A binder for this site on small ribosomal subunit protein bS6 faced a mixed surface: exposed hydrophobic and aromatic side chains on a beta sheet, charges of both signs among them, an adjoining loop and an acidic C-terminal tail. Covering the nonpolar parts also meant taking water away from nearby polar groups.

Target sequence: MRKYEVMYIIRPNIDEESKKAVIERFNNVLTSNGAEITGTKDWGKRRLAYEINDFRDGFYQIVNVQSDAAAVQEFDRLAKISDDIIRHIVVKEEE

Starting antibody Fv: VH: EVQLQQSGPELVKPGASVKVSCKASGYTSTRYYSYWVKQNHGESLEWIAYIVSSSDKTFYNQKFQGKATVTLDKSSSTAFMHLNSLTSEDSAVYYCARLENGLFFWGQGTLVTVSA VL: QAVVTQESALTTSPGETVTLTCRSSTGAITDDNGLNWVQEKPDHLFSGLIGVLGILFPGVPARFSGSLTGDKAVLTITGAQTEDEAIYFCALRYGSTWVFGGGTKLTVL

Predicted starting complex, target first:
């Protein structure tokens, strides 16, 4: 079990209910694969210095987890193919 | 957003020690890295050390091994850096910085002047 | 072992577009390097400009933008203002450590 910080950006052209559904879906991806969510933070809409798929802003989400690699690998796989997540990173905490 | 307030300037003699404090306030994460950074006369920055908040593990730039000791008091949300055996080469501005959620937040700096 | 290189000084004029460069000695700069841009204004006033994933800090003017190309990160100021006169540092993460560039002194005349 390792500590990870998952940081991702949701596309800006999404209504509030759909945004909440995306957040819930990706939290469930982590928990269904054995992760314990130890913290979440919704930074809200942030401007982006780099255009991503013609988006200039997005909703910034942070999730802290304790898990085996499998949970974050599945998050990474699904985030890459999602139409709703425009960018993400998984940072493993140094031990 | 997190805000960092450092202790005031220090004027000390060679051979002395100094302890700089860095108090965090505002919204904070449970996960962050507490950094200390030296700004040299040429305005360059050197990282000194950092502490991982969740594990309390410390990591030092080899250049500062034995010179600096960093600690974190989570109950007061205050980071500390102790510099020992000061020489004129240690005269600089010292910053605390907090890496939280991929973003660096900075203190206002603490001027340390070592004068004979 | 990684070295992060920046121009030592640049001069521009109000209204001009200026680019500041940050280069990694180890190869391509990716999101895993956690690129951060930091502005130091007079009286040692440090503030973040750009953080991980290219997120702009609150209050950063729209004239600030960035890009990544190969081993180079670029900070662009489109229509420089006199208050943009500052020292600009980039920082890159390599595994568990952070390396700062030497800083670029931008003069706006």
């Amino acid at each position: 079990m390792r500590k990870y910080e998952v940081m991702y950006i949701i596309r800006p052209n999404i209504d509030e209910e759909s945004k909440k559904a995306v957040i819930e879906r990706f939290n469930n991806v982590l928990t269904s694969n054995g992760a314990e969510i130890t913290g979440t933070k919704d930074w809200g809409k942030r401007r982006l210095a780099y255009e991503i798929n013609d988006f200039r802003d997005g909703f910034y989400q942070i999730v802290n987890v304790q898990s085996d690699a499998a949970a974050v690998q599945e998050f990474d796989r699904l985030a890459k193919i999602s139409d709703d997540i425009i960018r993400h990173i998984v940072v493993k905490e140094e031990e | 957003e997190v805000q960092l307030q450092q202790s005031g300037p220090e004027l000390v003699k060679p051979g002395a020690s100094v302890k700089v404090s860095c108090k965090a306030s505002g919204y904070t994460s449970t996960r962050y890295y507490s950094y200390w950074v030296k700004q040299n006369h040429g305005e360059s920055l050197e990282w000194i050390a950092y502490i991982v908040s969740s594990s309390d593990k410390t990591f030092y730039n080899q250049k500062f091994q034995g010179k600096a000791t960093v600690t974190l008091d989570k109950s007061s949300s205050t980071a500390f850096m102790h510099l020992n055996s000061l020489t004129s080469e240690d005269s600089a501005v010292y910053y605390c910085a907090r890496l939280e959620n991929g973003l660096f937040f900075w203190g206002q700096g603490t001027l340390v002047t070592v004068s004979a | 072992q990684a070295v992060v290189t920046q121009e030592s000084a640049l001069t521009t004029s109000p209204g001009e577009t200026v680019t500041l460069t940050c280069r990694s000695s180890t190869g391509a700069i990716t999101d895993d390097n956690g690129l951060n841009w930091v502005q130091e204004k007079p009286d040692h006033l440090f503030s973040g400009l750009i953080g991980v994933l290219g997120i702009l800090f609150p209050g950063v003017p729209a004239r600030f933008s960035g890009s990544l190309t190969g081993d180079k990160a670029v900070l662009t100021i489109t229509g420089a203002q006199t208050e943009d006169e500052a020292i600009y540092f980039c920082a890159l993460r390599y595994g568990s450590t952070w390396v700062f560039g030497g800083g670029t002194k931008l003069t706006v005349l």

All structures and outcomes here were computed, not measured, with each effect drawn from a comparison of predicted interfaces. Binder residues carry H: or L: for the heavy or light chain, and target residues have no prefix. Numbering runs sequentially along each chain rather than by an antibody scheme. Each round was built on and compared with the working design, the best one up to that point.

## Round 1: CDR-H1 and CDR-L3

With H:R31D + L:R93I, predicted affinity fell sharply, and the pair was dropped. H:R31 had formed a salt bridge with E93 and rested against E5 and N64, while L:R93 had grazed I89 and V91. The variant could not be placed reliably on the target. An aspartate among glutamates was plausibly repelled, but either replacement could have caused the loss.

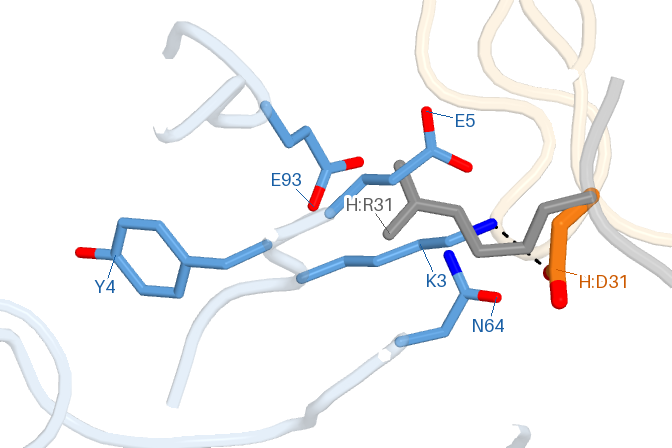
H:R31D near E5, N64 and E93, with the old side chain in gray, the new one in orange and target residues in blue. Only one of the repeated predictions is pictured each time, with dashes for its possible hydrogen bonds; only those that persist from model to model count as bonds in the text.

## Round 2: CDR-H2

H:V52N left predicted affinity about unchanged and was not adopted. The valine had lain against E93, whereas the asparagine only brushed E94. Elsewhere, H:N101 traded its hydrogen bond to W43 for one to K41, H:R31 gained one to T38, and L:I55 left I9. These shifts may have cancelled out.

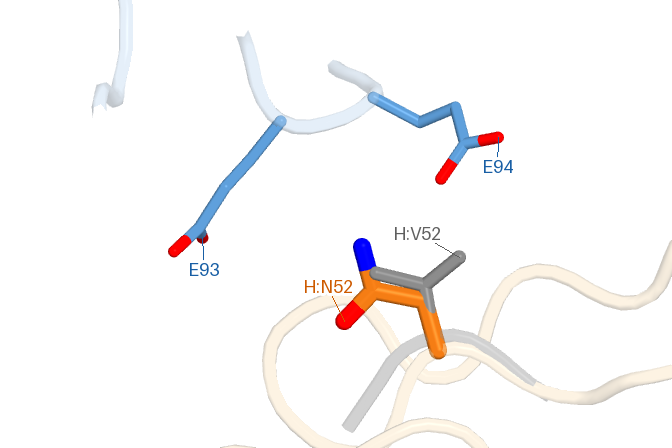
H:V52N beside E93 and E94.

## Round 3: CDR-H3

H:E100R + H:N101R was predicted to bind far worse and was discarded. H:E100 had sat at the edge of K41. H:N101 had hydrogen-bonded to E5 and W43, nestled against W43 and I62, and bonded through its backbone to Y60. No dependable structure emerged for the variant. Crowding and repulsion from K41 were possible causes, but the replacements could not be judged separately.

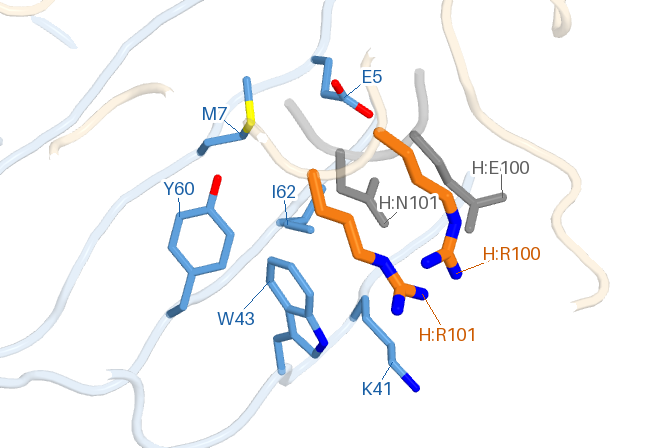
H:E100R + H:N101R among E5, K41, W43, Y60 and I62.

## Round 4: CDR-H2

H:V52H was predicted to bind more weakly, so valine stayed. Histidine made only glancing contact with E93, and the hydrogen bonds from H:Y50 to E94 and from H:N101 to W43 disappeared. Since asparagine had also cost the W43 bond without a net penalty, the likelier problem was a bulky ring disturbing the fit of the tail.

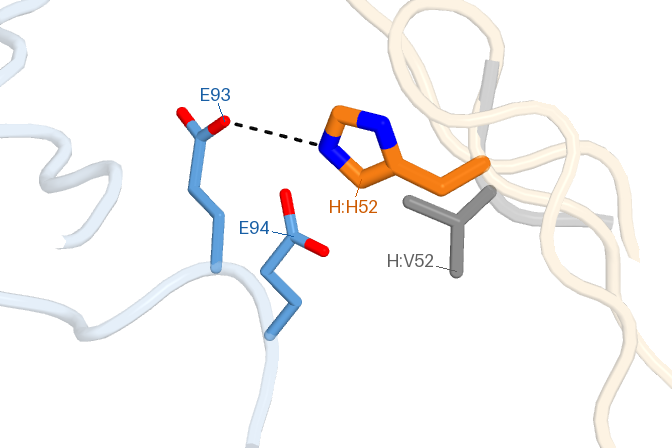
H:V52H beside E93 and E94.

## Round 5: CDR-L2

Predicted affinity fell with L:L56R, which was set aside. The leucine had lain along R47, L48 and A49, pairing its backbone with that of R47. Arginine kept the pairing but exchanged packing against L48 for a hydrogen bond to its backbone. Although H:N101 gained contact with K41, hydrogen bonds were lost from L:V60 to R47, H:Y50 to E94 and H:N101 to W43. A positive charge beside R47 may have unsettled the fit.

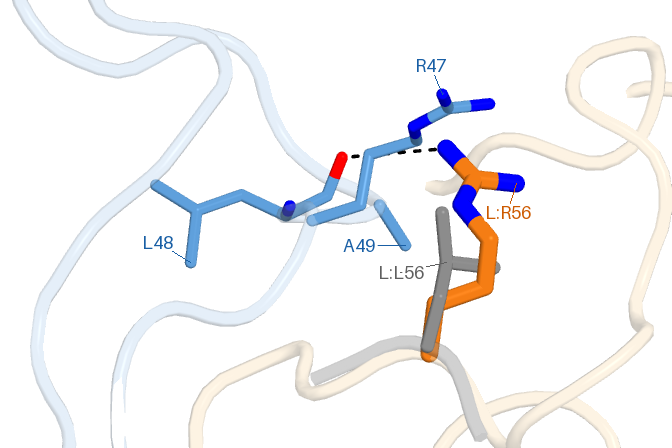
L:L56R alongside R47, L48 and A49.

## Round 6: CDR-L1

L:D32G + L:G34L was predicted to bind better and became the working design. Position L:32 skimmed I89 both before and after, while the new leucine just reached V91, where glycine had made no lasting contact. At the tail, H:Y33 settled against E94 and hydrogen-bonded to its backbone as L:S96 loosened there. Removing a charge and adding a nonpolar side chain plausibly suited this hydrophobic strand, though neither replacement was tested alone.

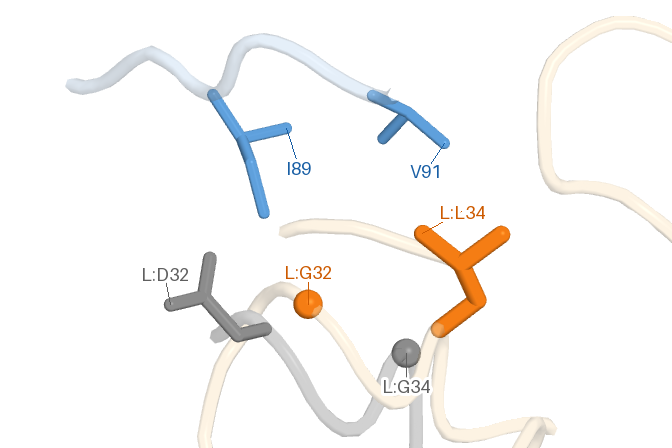
L:D32G + L:G34L near I89 and V91.

## Round 7: CDR-L3

L:R93W was predicted to bind much more weakly, and arginine was retained. It had made light contact with V91, K92 and E94, whereas tryptophan found no stable partner. Such slight contacts hardly explained so large a loss. Attraction to the acidic tail may have mattered, or the indole may have fitted poorly within the antibody.

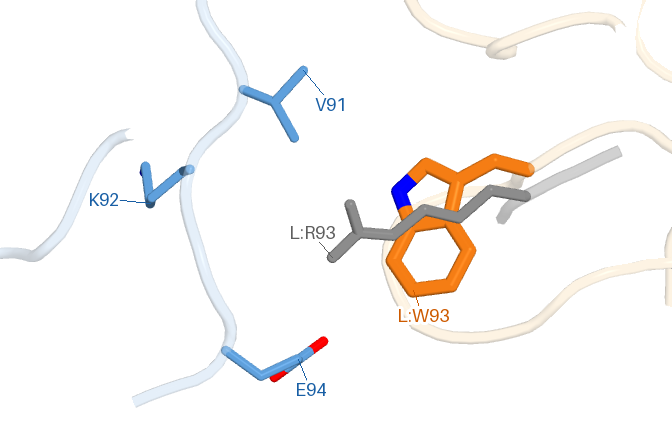
L:R93W near V91, K92 and E94.

## Round 8: CDR-H3

H:N101H was predicted to bind about as well as the working design, which kept its asparagine. Histidine preserved the hydrogen bond to E5, the backbone bond to Y60 and the packing against W43 and I62. It lost the hydrogen bond to W43 but lay more closely against E5. Its ring, also a hydrogen-bond donor, apparently stood in for the amide.

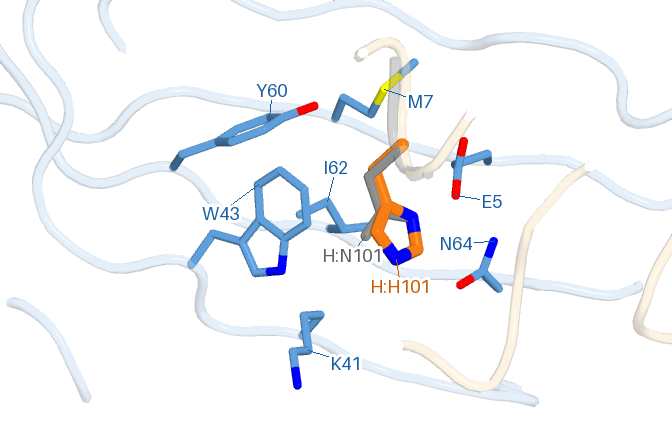
H:N101H among E5, W43, Y60 and I62.

## Round 9: CDR-H3

H:N101Q lowered predicted affinity steeply and was rejected. Glutamine kept the interactions with W43, I62 and Y60 and added contact with K41, but no longer hydrogen-bonded to E5. The extra methylene probably carried the amide out of position. Together with the histidine result, this suggested that the bond to E5 mattered more than the one to W43.

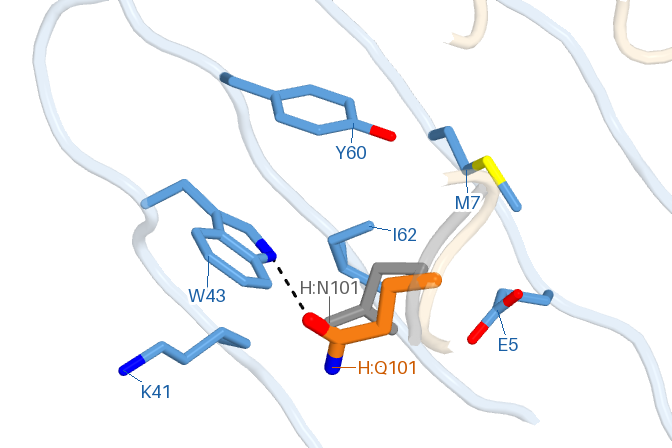
H:N101Q among E5, K41, W43, Y60 and I62.

## Round 10: CDR-H3 and CDR-L2

H:N101R + L:L56F was predicted to bind far worse and went no further. Phenylalanine reproduced the leucine's contacts with R47, L48 and A49. Arginine stayed against W43 and I62 but lacked the hydrogen bonds to E5 and W43. H:Y27 left K41 and H:Y33 left E94, despite new contacts elsewhere with E93, E95 and Y50. The missing E5 bond made the arginine the likelier culprit, without clearing the phenylalanine.

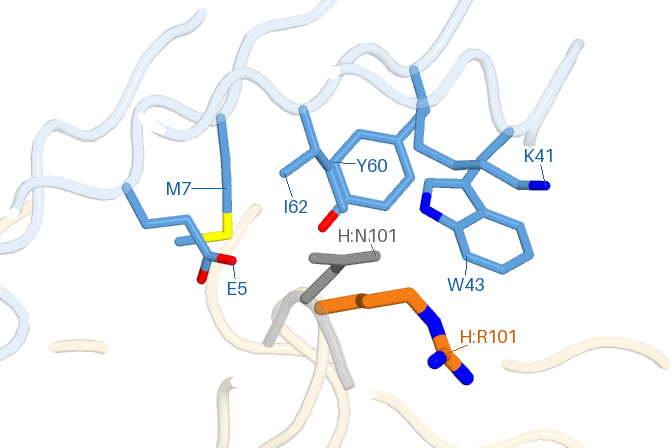
H:N101R among E5, W43, Y60 and I62.

## Round 11: CDR-H1

With H:Y27A, predicted affinity fell, so tyrosine remained. Its ring had leaned on K41, while alanine made no persistent contact, and H:F105 also parted from W43. An aromatic ring can cover the aliphatic stem of a lysine, and removing it may have loosened this side of the interface.

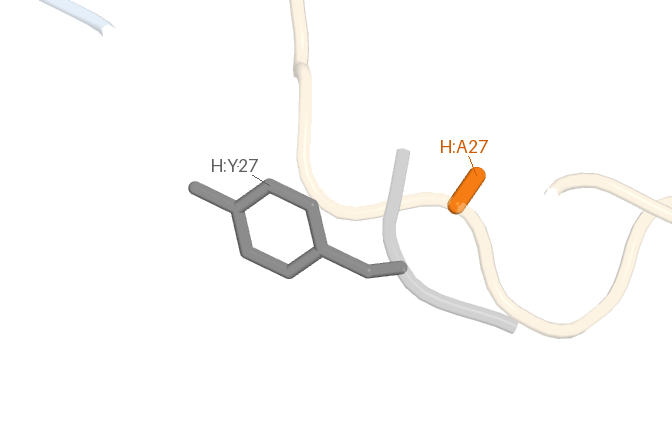
H:Y27A, with the old binder laid onto the new pose and no target residue close enough to draw.

## Round 12: CDR-H1 and CDR-L3

H:Y27R + L:S96A made little difference to predicted affinity and was not carried forward. Arginine met K41 more loosely than tyrosine had, alanine brushed E94 much as serine had, and L:V52 gained contact with Y60. The long arginine may have partly replaced the ring's bulk, or the replacements may have offset each other.

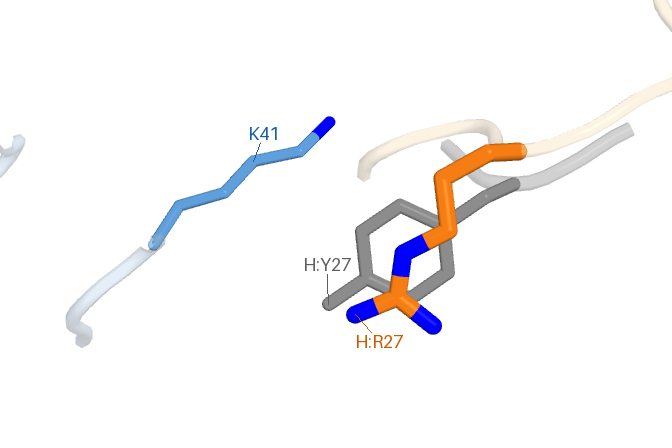
H:Y27R beside K41.

## Round 13: CDR-L3

L:S96H was predicted to bind far more weakly and was dropped. Where serine had grazed E94, histidine pressed against E95. H:V52 and H:S54 engaged E93, and the H:S54 backbone bonded to K3, but H:Y33 lost E94 and H:N101 lost its bond to E5. The larger side chain seemed to shift the binder at the expense of more valuable interactions.

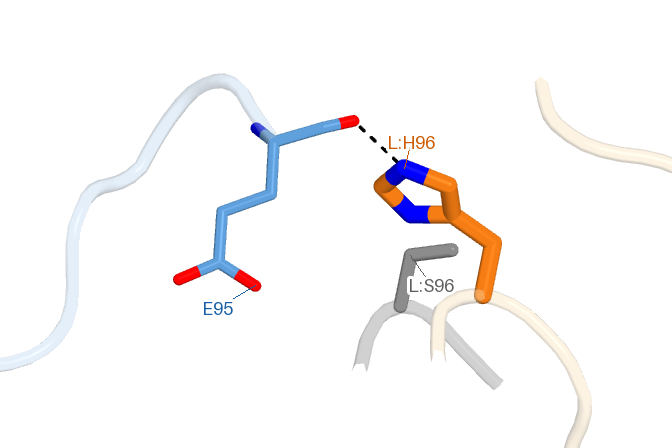
L:S96H near E95, with the old binder laid onto the new pose.

## Round 14: CDR-H2

Predicted affinity fell a long way with H:K57H, and lysine was kept. It had lain against E95 and hydrogen-bonded to its backbone, whereas histidine held no lasting contact. H:Y33 also came off E94, and H:F105 off W43. Shorter and mostly uncharged, histidine probably lacked the reach and charge to hold the acidic terminus.

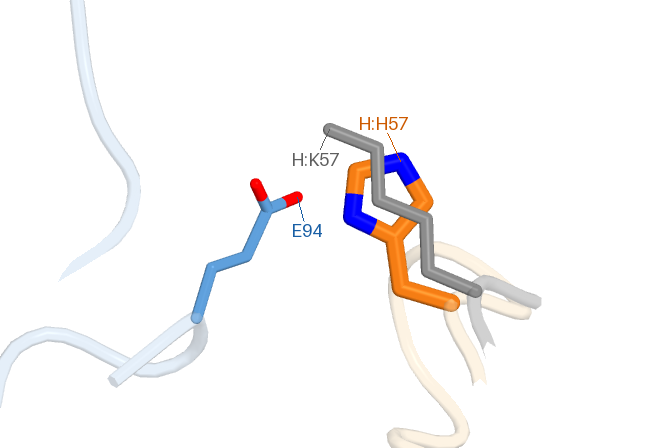
H:K57H near E94, with the old binder laid onto the new pose.

## Round 15: CDR-L3

L:W98T was predicted to bind more tightly and joined the working design. Neither tryptophan nor threonine made steady contact with the target. However, H:V52 now rested against E93, H:S54 hydrogen-bonded to it, and L:S96 closed on E94. The effect was presumably indirect, with a smaller side chain letting nearby loops settle around the tail.

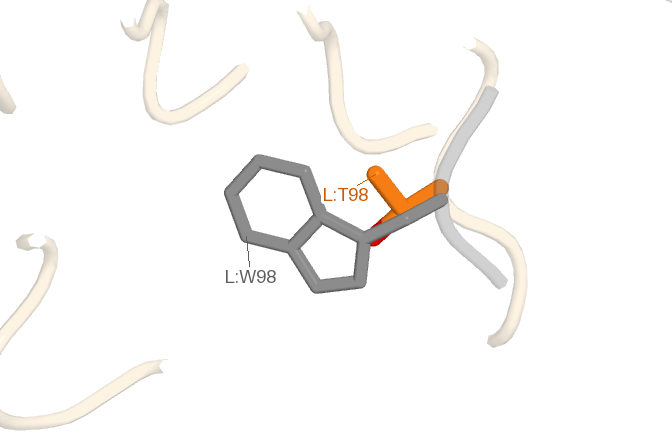
L:W98T, with no target residue close enough to draw.

## Round 16: CDR-H3 and CDR-L2

H:N101Y + L:F57Y was predicted to bind worse and was not kept. H:Y101 lay against K41, W43 and I62 and retained the backbone bond to Y60, but lacked the hydrogen bonds to E5 and W43. Position L:57 lost its faint contact with R47. H:Y50 gained contact with E94, while the H:E100 salt bridge to K41 and the H:K57 bond to E95 broke. Losing the E5 bond fitted the earlier pattern, though neither replacement was isolated.

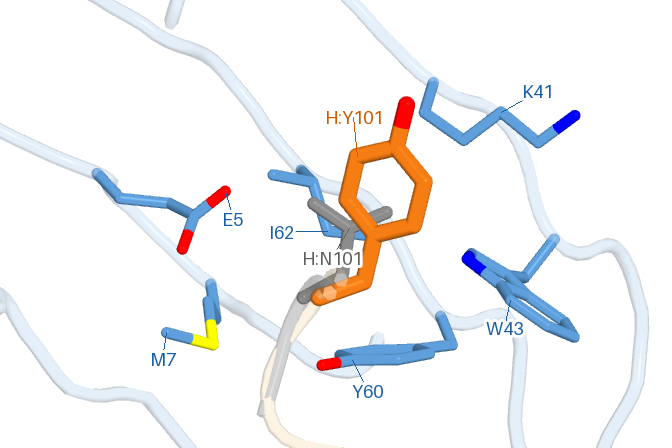
H:N101Y among E5, K41, W43, Y60 and I62.

## The resulting design

The best design carried L:D32G + L:G34L + L:W98T. It was predicted to bind far better than the start, and its interface was modelled with confidence.

Final sequence: VH: EVQLQQSGPELVKPGASVKVSCKASGYTSTRYYSYWVKQNHGESLEWIAYIVSSSDKTFYNQKFQGKATVTLDKSSSTAFMHLNSLTSEDSAVYYCARLENGLFFWGQGTLVTVSA VL: QAVVTQESALTTSPGETVTLTCRSSTGAITDGNLLNWVQEKPDHLFSGLIGVLGILFPGVPARFSGSLTGDKAVLTITGAQTEDEAIYFCALRYGSTTVFGGGTKLTVL

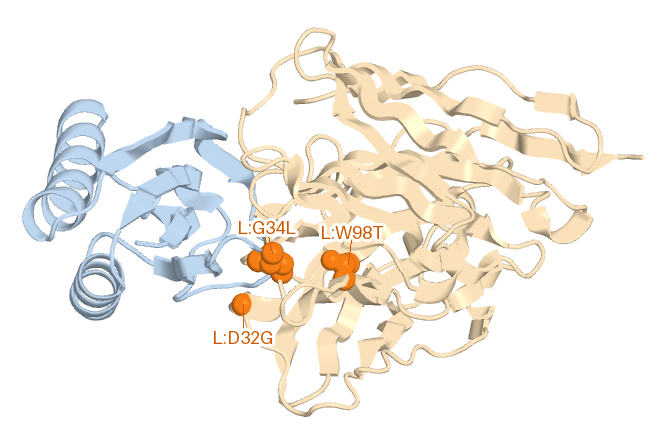
The whole final complex, with the target in pale blue, the binder in pale orange and the side chains changed from the start as orange spheres.

## What this target wants

The predictions favored nonpolar cover for the sheet, with L:V52, L:L53 and L:I55 over M7, I9, Y60 and I89, and H:L103 and H:F105 against W43. Nearby, L:D31 formed a salt bridge with R87, and L:G54 paired its backbone with that of A49. None of these positions was varied. At L:56, which paired with R47, leucine was preferred to arginine.

At H:101, they favored a compact donor able to reach E5, either asparagine or histidine. Every design with glutamine, arginine or tyrosine there was predicted to bind worse, though only glutamine was tested alone. K41 was met by the acidic H:E100 and the ring of H:Y27, where alanine fell short.

The acidic tail was best served in the models by positive charges at H:R31, H:K57 and L:R93, hydrogen bonds from H:Y33 and H:S54, and small side chains at H:52 and L:96. Removing those charges or introducing bulky rings beside the tail was disfavored. The predicted gains came from light-chain positions with little or no direct contact, where replacements left the central interactions intact and coincided with new contacts to the tail.